The starting design is a 91-residue minibinder that lays three strands and nearby loops against a largely helical site on its target, the SbtR-like C-terminal domain-containing transcriptional regulator of Virgisporangium aliadipatigenens.

Target sequence: MEADMTGQLEQLTSDVVALTKERDAGKALGDFFVKLVLHHPEEATFAASGEDSSLRQALAVLLQRAQRGGTMRKDIGVDDLLLLAVGAVAAVGHAGEDESARRRTVTVFRDGLKGRRLSRGR

Starting design: SSLNFKVLRMTVRKEFSGIVYDIIERIAKKNGRPYTGGNGEDSPFFVFSNKEKLTFYIFVPKEKFEEDKKIYISEYKRDKKKFEKKLKKKR

Modelled complex:
């Protein structure tokens, strides 16, 4: 069956679909973003390439749910999310084998998805 | 709550997609859970199109995953044969 040529992408898609049932879609998306960047960089790059894919479509659904829940910024689409994932892959790559630096780097990117803090404190 | 189910993946050609919709509906009815279509918040499945194929991502109870997977596969094969036979025959 030809469907298995993209087995890793299909498994990631199944994972994202399952995450749409999580109560906190924003946390689920953030955790998946970290996992994607740290453990699936080739799949992140493929999904960002602009080719329509089940992974891209599933991520769009999860993002929309996170945005409806109020925990993710509403001014981005799935293309922006994937561009940030590819950027994070590159940045993490420059941290080499320093696992704490890799983790800090990707979590800064993830936090950027959560929306804006008030920039004018009172 | 995500631990209560597993995702069954089925990829079929678009002309056979109705068979999968019917199986999902039969199992939902048997389990007393109304079927309201795909990709919604309470939907028992997601479905995505890729060229000439549809891939279904079906939420199946974790404890019955292997049993239900066998049911999906066997009913799909049975119903596909029936569908193909009707296409060959002139009525």
């Amino acid at each position: 069956m030809e469907a298995d040529m993209t087995g890793q992408l299909e498994q990631l898609t199944s994972d994202v679909v399952a995450l749409t049932k999580e109560r906190d879609a924003g946390k689920a998306l953030g955790d998946f973003f970290v996992k994607l960047v740290l453990h699936h960089p080739e799949e992140a790059t493929f999904a960002a390439s602009g080719e329509d894919s089940s992974l891209r479509q599933a991520l769009a659904v999860l993002l929309q749910r996170a945005q409806r829940g109020g925990t993710m910024r509403k001014d981005i689409g799935v293309d922006d999310l994937l561009l940030l994932a590819v950027g994070a892959v590159a940045a993490v790559g420059h941290a080499g084998e320093d696992e704490s630096a890799r983790r800090r780097t990707v979590t800064v990117f993830r936090d950027g998805l959560k929306g804006r803090r008030l920039s004018r404190g009172r | 709550s995500s631990l209560n189910f597993k995702v069954l993946r089925m990829t079929v050609r678009k002309e056979f997609s109705g068979i999968v919709y019917d199986i999902i509906e039969r199992i939902a009815k048997k389990n007393g859970r109304p079927y309201t279509g795909g990709n919604g918040e309470d939907s028992p499945f997601f479905v995505f199109s890729n060229k000439e194929k549809l891939t279904f991502y079906i939420f199946v109870p974790k404890e019955k995953f292997e049993e239900d997977k066998k049911i999906y596969i066997s009913e799909y094969k049975r119903d596909k044969k029936k569908f193909e036979k009707k296409l060959k025959k002139k009525r």

All structures and binding effects described here are computed, and none has been measured.

On the binder's first strand, Phe5 and Val7 cover target Ala18, while Arg9 forms a salt bridge with target Glu10. The second strand sets Phe46 against target Val17, Thr20 and Val61, and Phe48 against target Ser54, Gln57 and Ala58. From the third, Tyr57 and Phe59 converge on target Val17. Binder loops add hydrogen bonds to target Lys21, Glu22 and Arg65.

## Step 1: Gly40Asn

Predicted affinity is essentially unchanged by Gly40Asn. The glycine's backbone hydrogen bond to target Arg65 disappears, and asparagine finds no lasting partner. Its loop neighbor Glu41 gains a salt bridge to the same arginine, which may compensate. The starting design remains the best design so far.

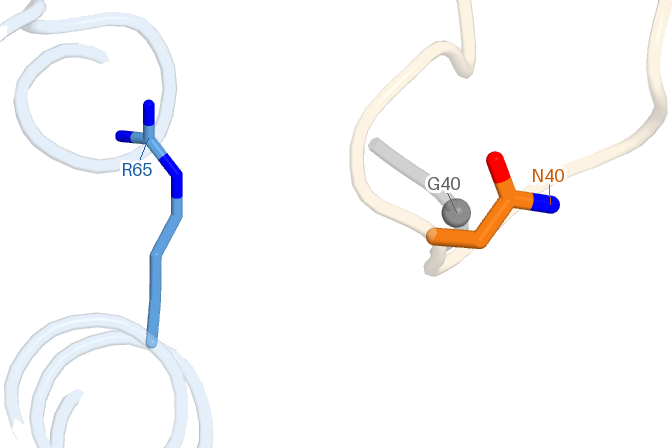
Gly40Asn near target Arg65, with the old side chain in gray, the new one in orange and target residues in blue. Here and below, any dashes link polar atoms that lie close in one sampled model; a bond that most other predictions lack is treated as absent in the text.

## Step 2: Glu41Gln + Tyr57Phe

Glu41Gln + Tyr57Phe performs about as well in silico as the starting design and is not kept. Glutamine gives up the loop's salt bridge to target Arg68 and backbone hydrogen bond to target Lys21. On the third strand, phenylalanine covers target Thr13, Ser14 and Val17 just as tyrosine does, suggesting that the hydroxyl is dispensable.

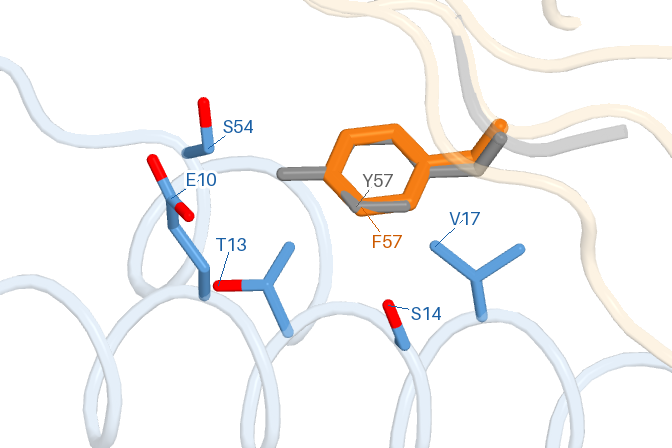
Tyr57Phe with target Thr13, Ser14 and Val17.

## Step 3: Phe48Leu

With Phe48Leu, predicted affinity decreases. Leucine still meets target Ser54 and Gln57 but no longer reaches Ala58. Hydrogen bonds from binder Arg9 and Gly40 also go, so the smaller side chain may alter how the whole sheet sits. Phe48 stays.

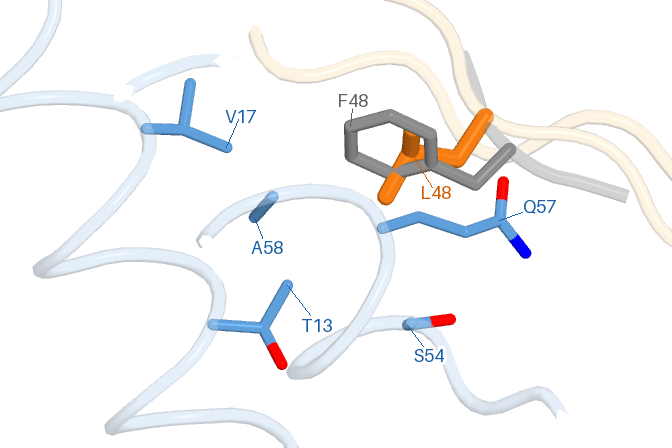
Phe48Leu with target Ser54, Gln57 and Ala58.

## Step 4: Lys53Glu

Lys53Glu leaves predicted affinity about where it was. Neither side chain at this third-strand position engages the target consistently, which probably explains why even a charge reversal goes unnoticed. The mutation is dropped.

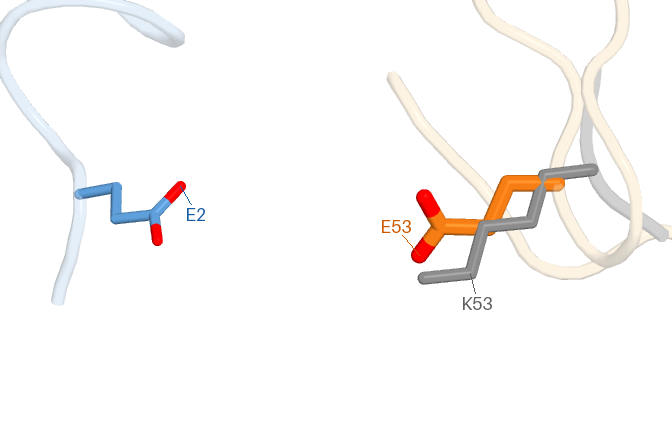
Lys53Glu with target Glu2.

## Step 5: Ser49Asp

Ser49Asp makes no clear difference in silico and is set aside. This second-strand residue hydrogen bonds to target Gln57 through its backbone, and aspartate does the same. A main-chain contact can often survive a change of side chain.

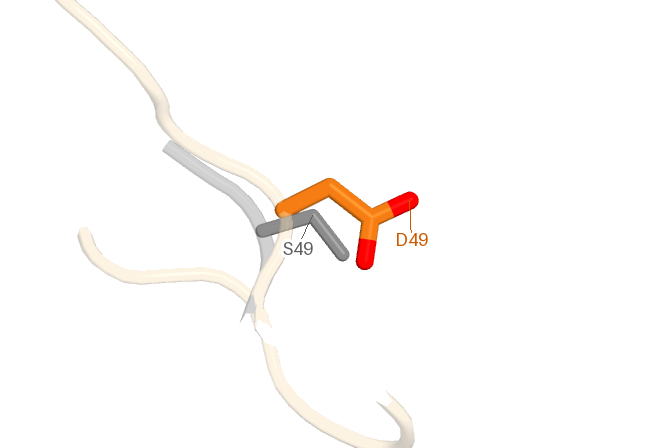
Ser49Asp, with no target residue close enough to be drawn.

## Step 6: Glu41Leu + Phe59Tyr

For Glu41Leu + Phe59Tyr, predicted affinity is similar to that of the starting design. Tyr59 preserves the ring's contact with target Val17 and Lys21 and adds hydrogen bonds to Thr20 and the Val17 backbone. Leu41 trades the loop's polar links for contact with target Gln64 and Arg65. Meanwhile, binder Gly40 loses its bond to Arg65 and binder Phe46 leaves Thr20. Gains and losses may cancel, and neither mutation is kept.

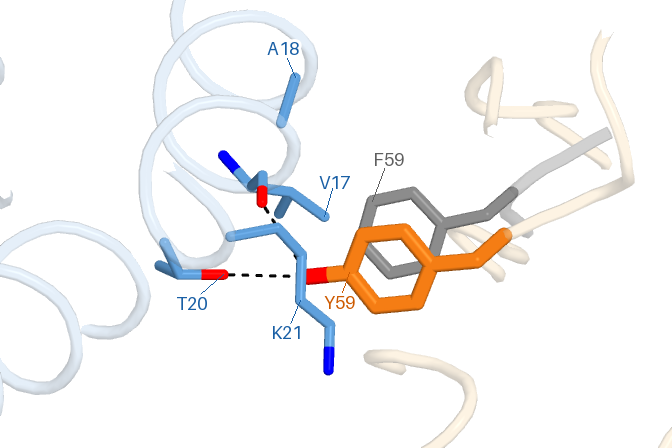
Phe59Tyr with target Val17, Thr20 and Lys21.

## Step 7: Glu41Arg + Tyr57Lys

Glu41Arg + Tyr57Lys underperforms by a wide margin in silico and is discarded. The variant cannot be placed reliably on the target, so its contacts are unknown. Arginine could be repelled by target Lys21, Arg65 and Arg68, while lysine replaces a ring over target Val17 with a flexible, charged chain. Either could contribute.

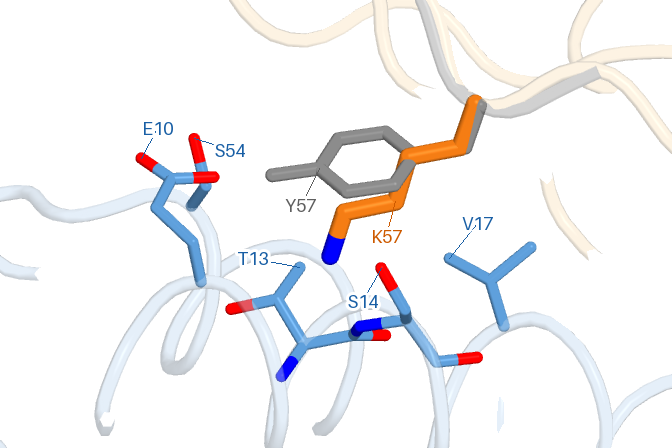
Tyr57Lys laid onto the earlier design's pose, with target Thr13, Ser14 and Val17.

## Step 8: Leu3Tyr

Predicted affinity increases with Leu3Tyr. Leucine, in the loop before the first strand, makes no persistent contact with the target. Tyrosine rests against target Ala18 and Glu22 and hydrogen bonds to the glutamate, while binder Tyr57 gains contact with target Ser54. A ring with a polar tip seems well suited to this mixed edge of the site. This variant becomes the best design so far.

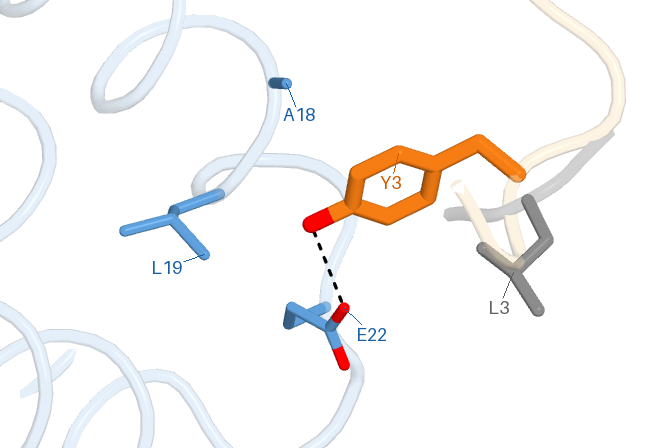
Leu3Tyr with target Ala18, Leu19 and Glu22.

## Step 9: Phe48Glu

Phe48Glu makes predicted affinity much lower than that of the Tyr3 design. No trustworthy binding arrangement emerges. The phenylalanine lies against target Ser54, Gln57 and Ala58, and a carboxylate there would probably shed water without finding a positive partner. Phe48 is retained.

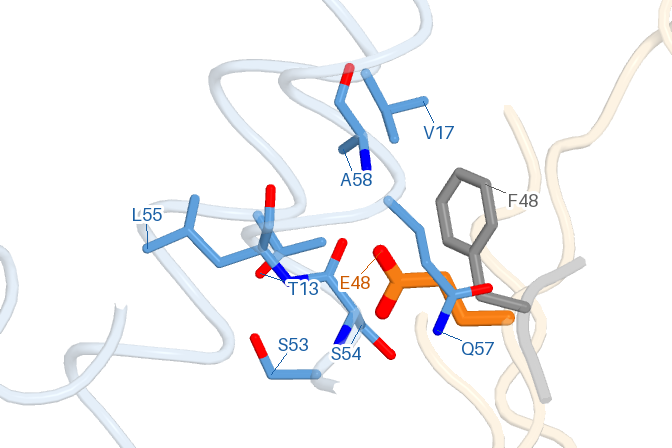
Phe48Glu laid onto the earlier design's pose, with target Ser54, Gln57 and Ala58.

## Step 10: Phe5Leu

Predicted affinity decreases sharply with Phe5Leu, which is rejected. Phenylalanine spans target Ala18 and Lys21, whereas leucine reaches only the lysine. Binder Tyr3 also slips off Ala18, and binder Ser49 loses its bond to target Gln57. Hydrophobicity alone appears insufficient here, perhaps because the broad ring also supports Tyr3.

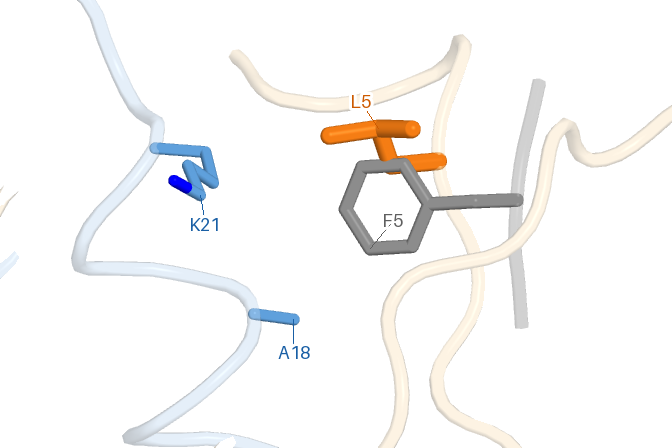
Phe5Leu with target Ala18 and Lys21.

## Step 11: Glu41Pro + Thr55Ser

Glu41Pro + Thr55Ser outperforms the best design so far in silico, and both mutations are carried forward. By now Glu41 only grazes target Lys21 and Arg65, as does proline. On the third strand, both Thr55 and Ser55 merely brush target Ser54.

The differences lie elsewhere. Binder Val7 and Phe48 gain contact with target Val17, while binder Arg9 loses its hydrogen bonds to target Ser14 and the Glu10 backbone, and binder Tyr57 leaves Ser54. Proline may stiffen the loop and serine may let the sheet settle differently, but their contributions cannot be separated.

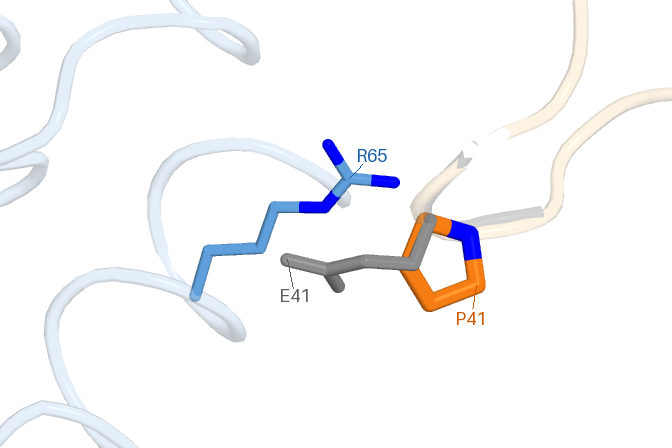
Glu41Pro with target Arg65.

## Step 12: Tyr3Ala + Tyr57Ala

Predicted affinity is far lower for Tyr3Ala + Tyr57Ala, and the binder's position becomes uncertain. The pair removes one ring from target Ala18 and Glu22 and another from target Thr13, Ser14 and Val17. A methyl group is unlikely to cover either patch, though the cost of each mutation is unknown. Both tyrosines stay.

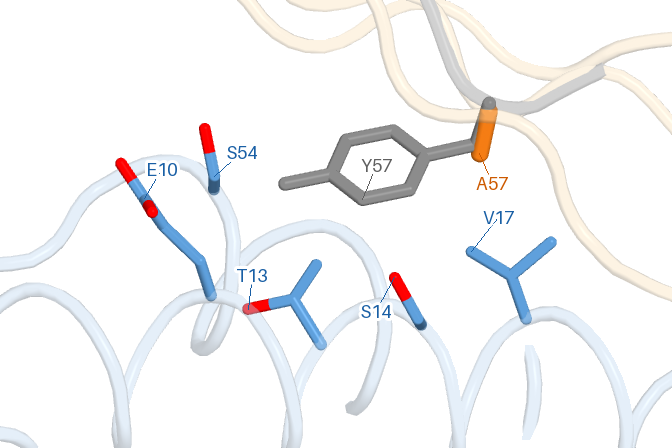
Tyr57Ala laid onto the earlier design's pose, with target Thr13, Ser14 and Val17.

## Step 13: Phe48Tyr

Phe48Tyr causes a large decrease in predicted affinity and is not adopted. No dependable complex is available to explain it. Since Phe48 now sits among target Val17, Ser54, Gln57 and Ala58, the added hydroxyl may lack either room or a hydrogen-bonding partner.

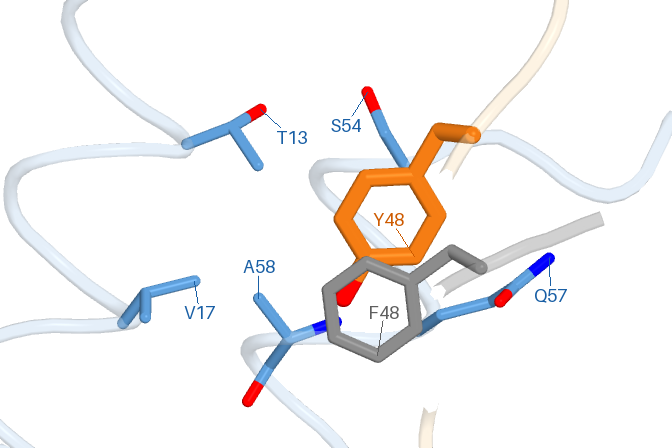
Phe48Tyr with target Val17, Ser54, Gln57 and Ala58.

## Step 14: Phe5Asn + Phe48Ala

In silico, Phe5Asn + Phe48Ala falls far short of the best design so far, and it is discarded. How it would dock is unclear. Small side chains replace the ring over target Ala18 and Lys21 and the ring between target Val17 and Ala58. The result fits the earlier sensitivity of both positions without showing which matters more.

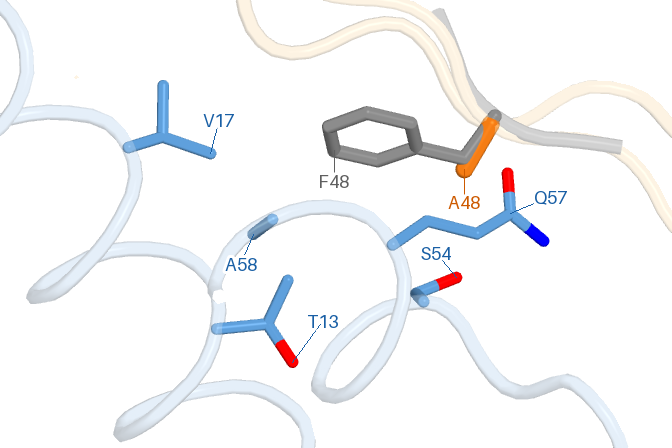
Phe48Ala with target Val17, Ser54, Gln57 and Ala58.

## Step 15: Arg9Gln + Phe46Asp

With Arg9Gln + Phe46Asp, predicted affinity decreases steeply. Gln9 still touches target Glu10 but cannot form the salt bridge. Asp46 keeps only Val17 of the target residues under the former ring, losing Thr20 and Val61, and binder Val7 loses contact with Val17. The missing ion pair, a new charge beside a valine, or both may be responsible. Neither mutation is kept.

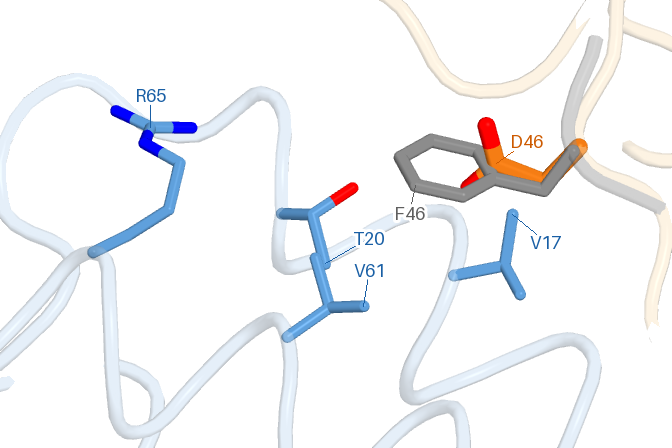
Phe46Asp with target Val17, Thr20 and Val61.

## Step 16: Tyr57His

On its own, Tyr57His leaves predicted affinity much lower, with no well-defined placement on the target. Histidine is aromatic, but smaller and more polar than tyrosine. Given that phenylalanine was tolerated in step 2, target Thr13, Ser14 and Val17 seem to prefer a larger, less polar ring. Tyr57 remains.

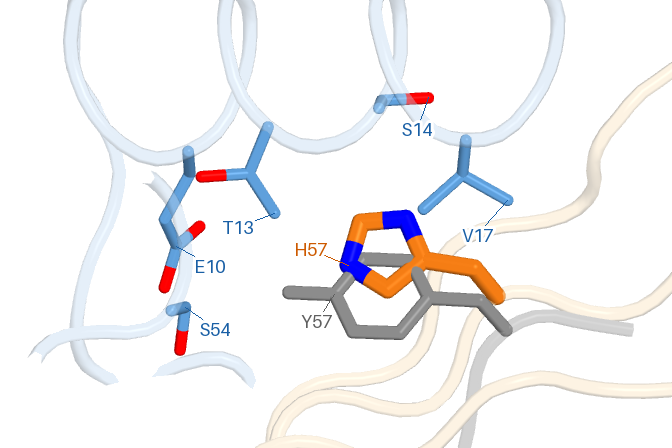
Tyr57His with target Thr13, Ser14 and Val17.

## Step 17: Phe5His

Phe5His underperforms heavily in silico. Histidine fails to maintain the contacts with target Ala18 and Lys21, and binder Tyr3 lets go of target Glu22. As with leucine, changing position 5 disturbs Tyr3, suggesting that the two rings work together. Phe5 is kept.

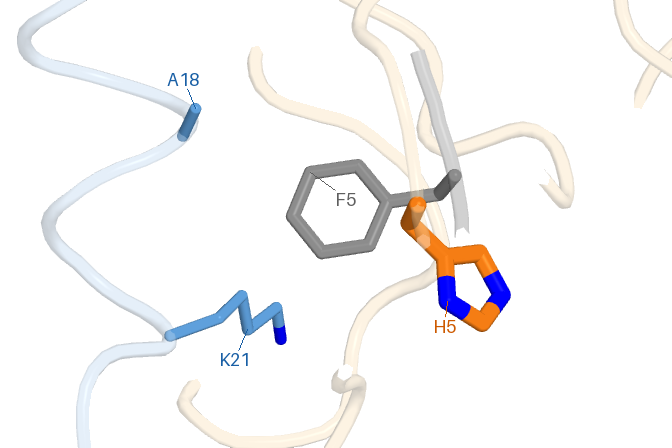
Phe5His with target Ala18 and Lys21.

## Step 18: Phe46Leu

Predicted affinity is higher with Phe46Leu, which is carried forward. Leucine keeps target Val17 but gives up Thr20 and Val61, and binder Asn39 gains a backbone hydrogen bond to target Arg65. A smaller residue may let that loop approach, although the contacts do not fully explain the gain. Aspartate lost the same contacts in step 15, so that variant's decline more likely reflects its charge or the accompanying Arg9Gln.

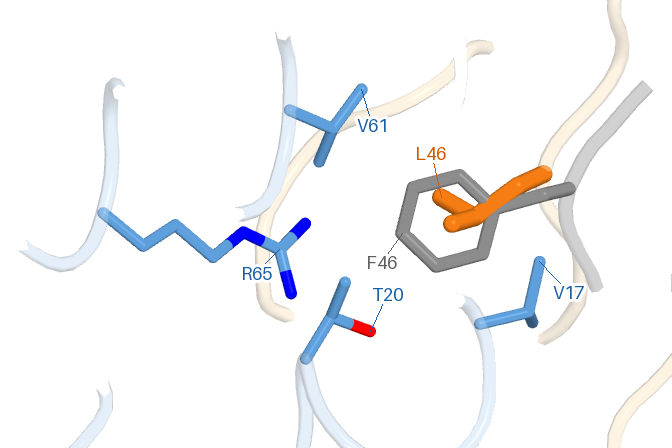
Phe46Leu with target Val17, Thr20, Val61 and Arg65.

## The resulting design

The best design overall carries Leu3Tyr + Glu41Pro + Phe46Leu + Thr55Ser. Its predicted affinity is much higher than that of the starting design, and its interface is modelled with confidence.

Final design: SSYNFKVLRMTVRKEFSGIVYDIIERIAKKNGRPYTGGNGPDSPFLVFSNKEKLSFYIFVPKEKFEEDKKIYISEYKRDKKKFEKKLKKKR

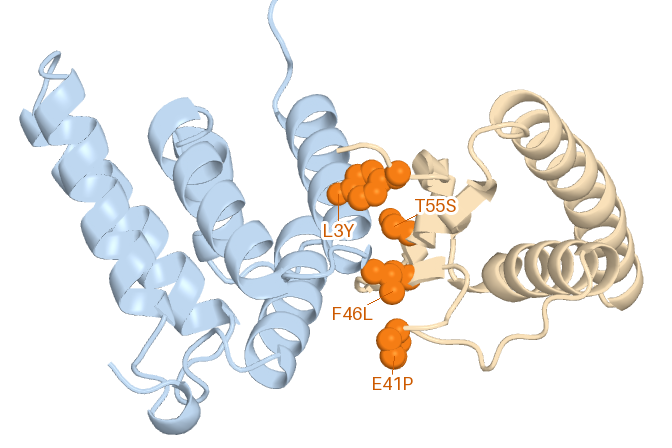
The final complex, with the target in pale blue, the binder in pale orange and side chains that differ from the start as orange spheres.

## What this target wants

The predictions favor a nonpolar cover over target Val17 and Ala18, supplied by binder Phe5, Val7, Leu46, Phe48, Tyr57 and Phe59. Positions 5 and 48 do best with phenylalanine among the residues tried. Position 57 favors a large aromatic ring, with its hydroxyl apparently optional, and position 59 seems to accept phenylalanine or tyrosine. At position 46, leucine is preferred to phenylalanine.

Around this core, the models favor Tyr3 reaching target Glu22, and they retain the salt bridge from Arg9 to target Glu10, whose value was never tested alone. The backbone of binder residues 39 to 41 hydrogen bonds to target Arg65 and Lys21, and Pro41 is favored together with Ser55. Binder positions 40, 49 and 53 tolerate the substitutions tried.

The predictions argue against shrinking the rings at binder positions 5, 48 and 57, placing charged or small polar side chains in the nonpolar core, or adding even a hydroxyl to Phe48.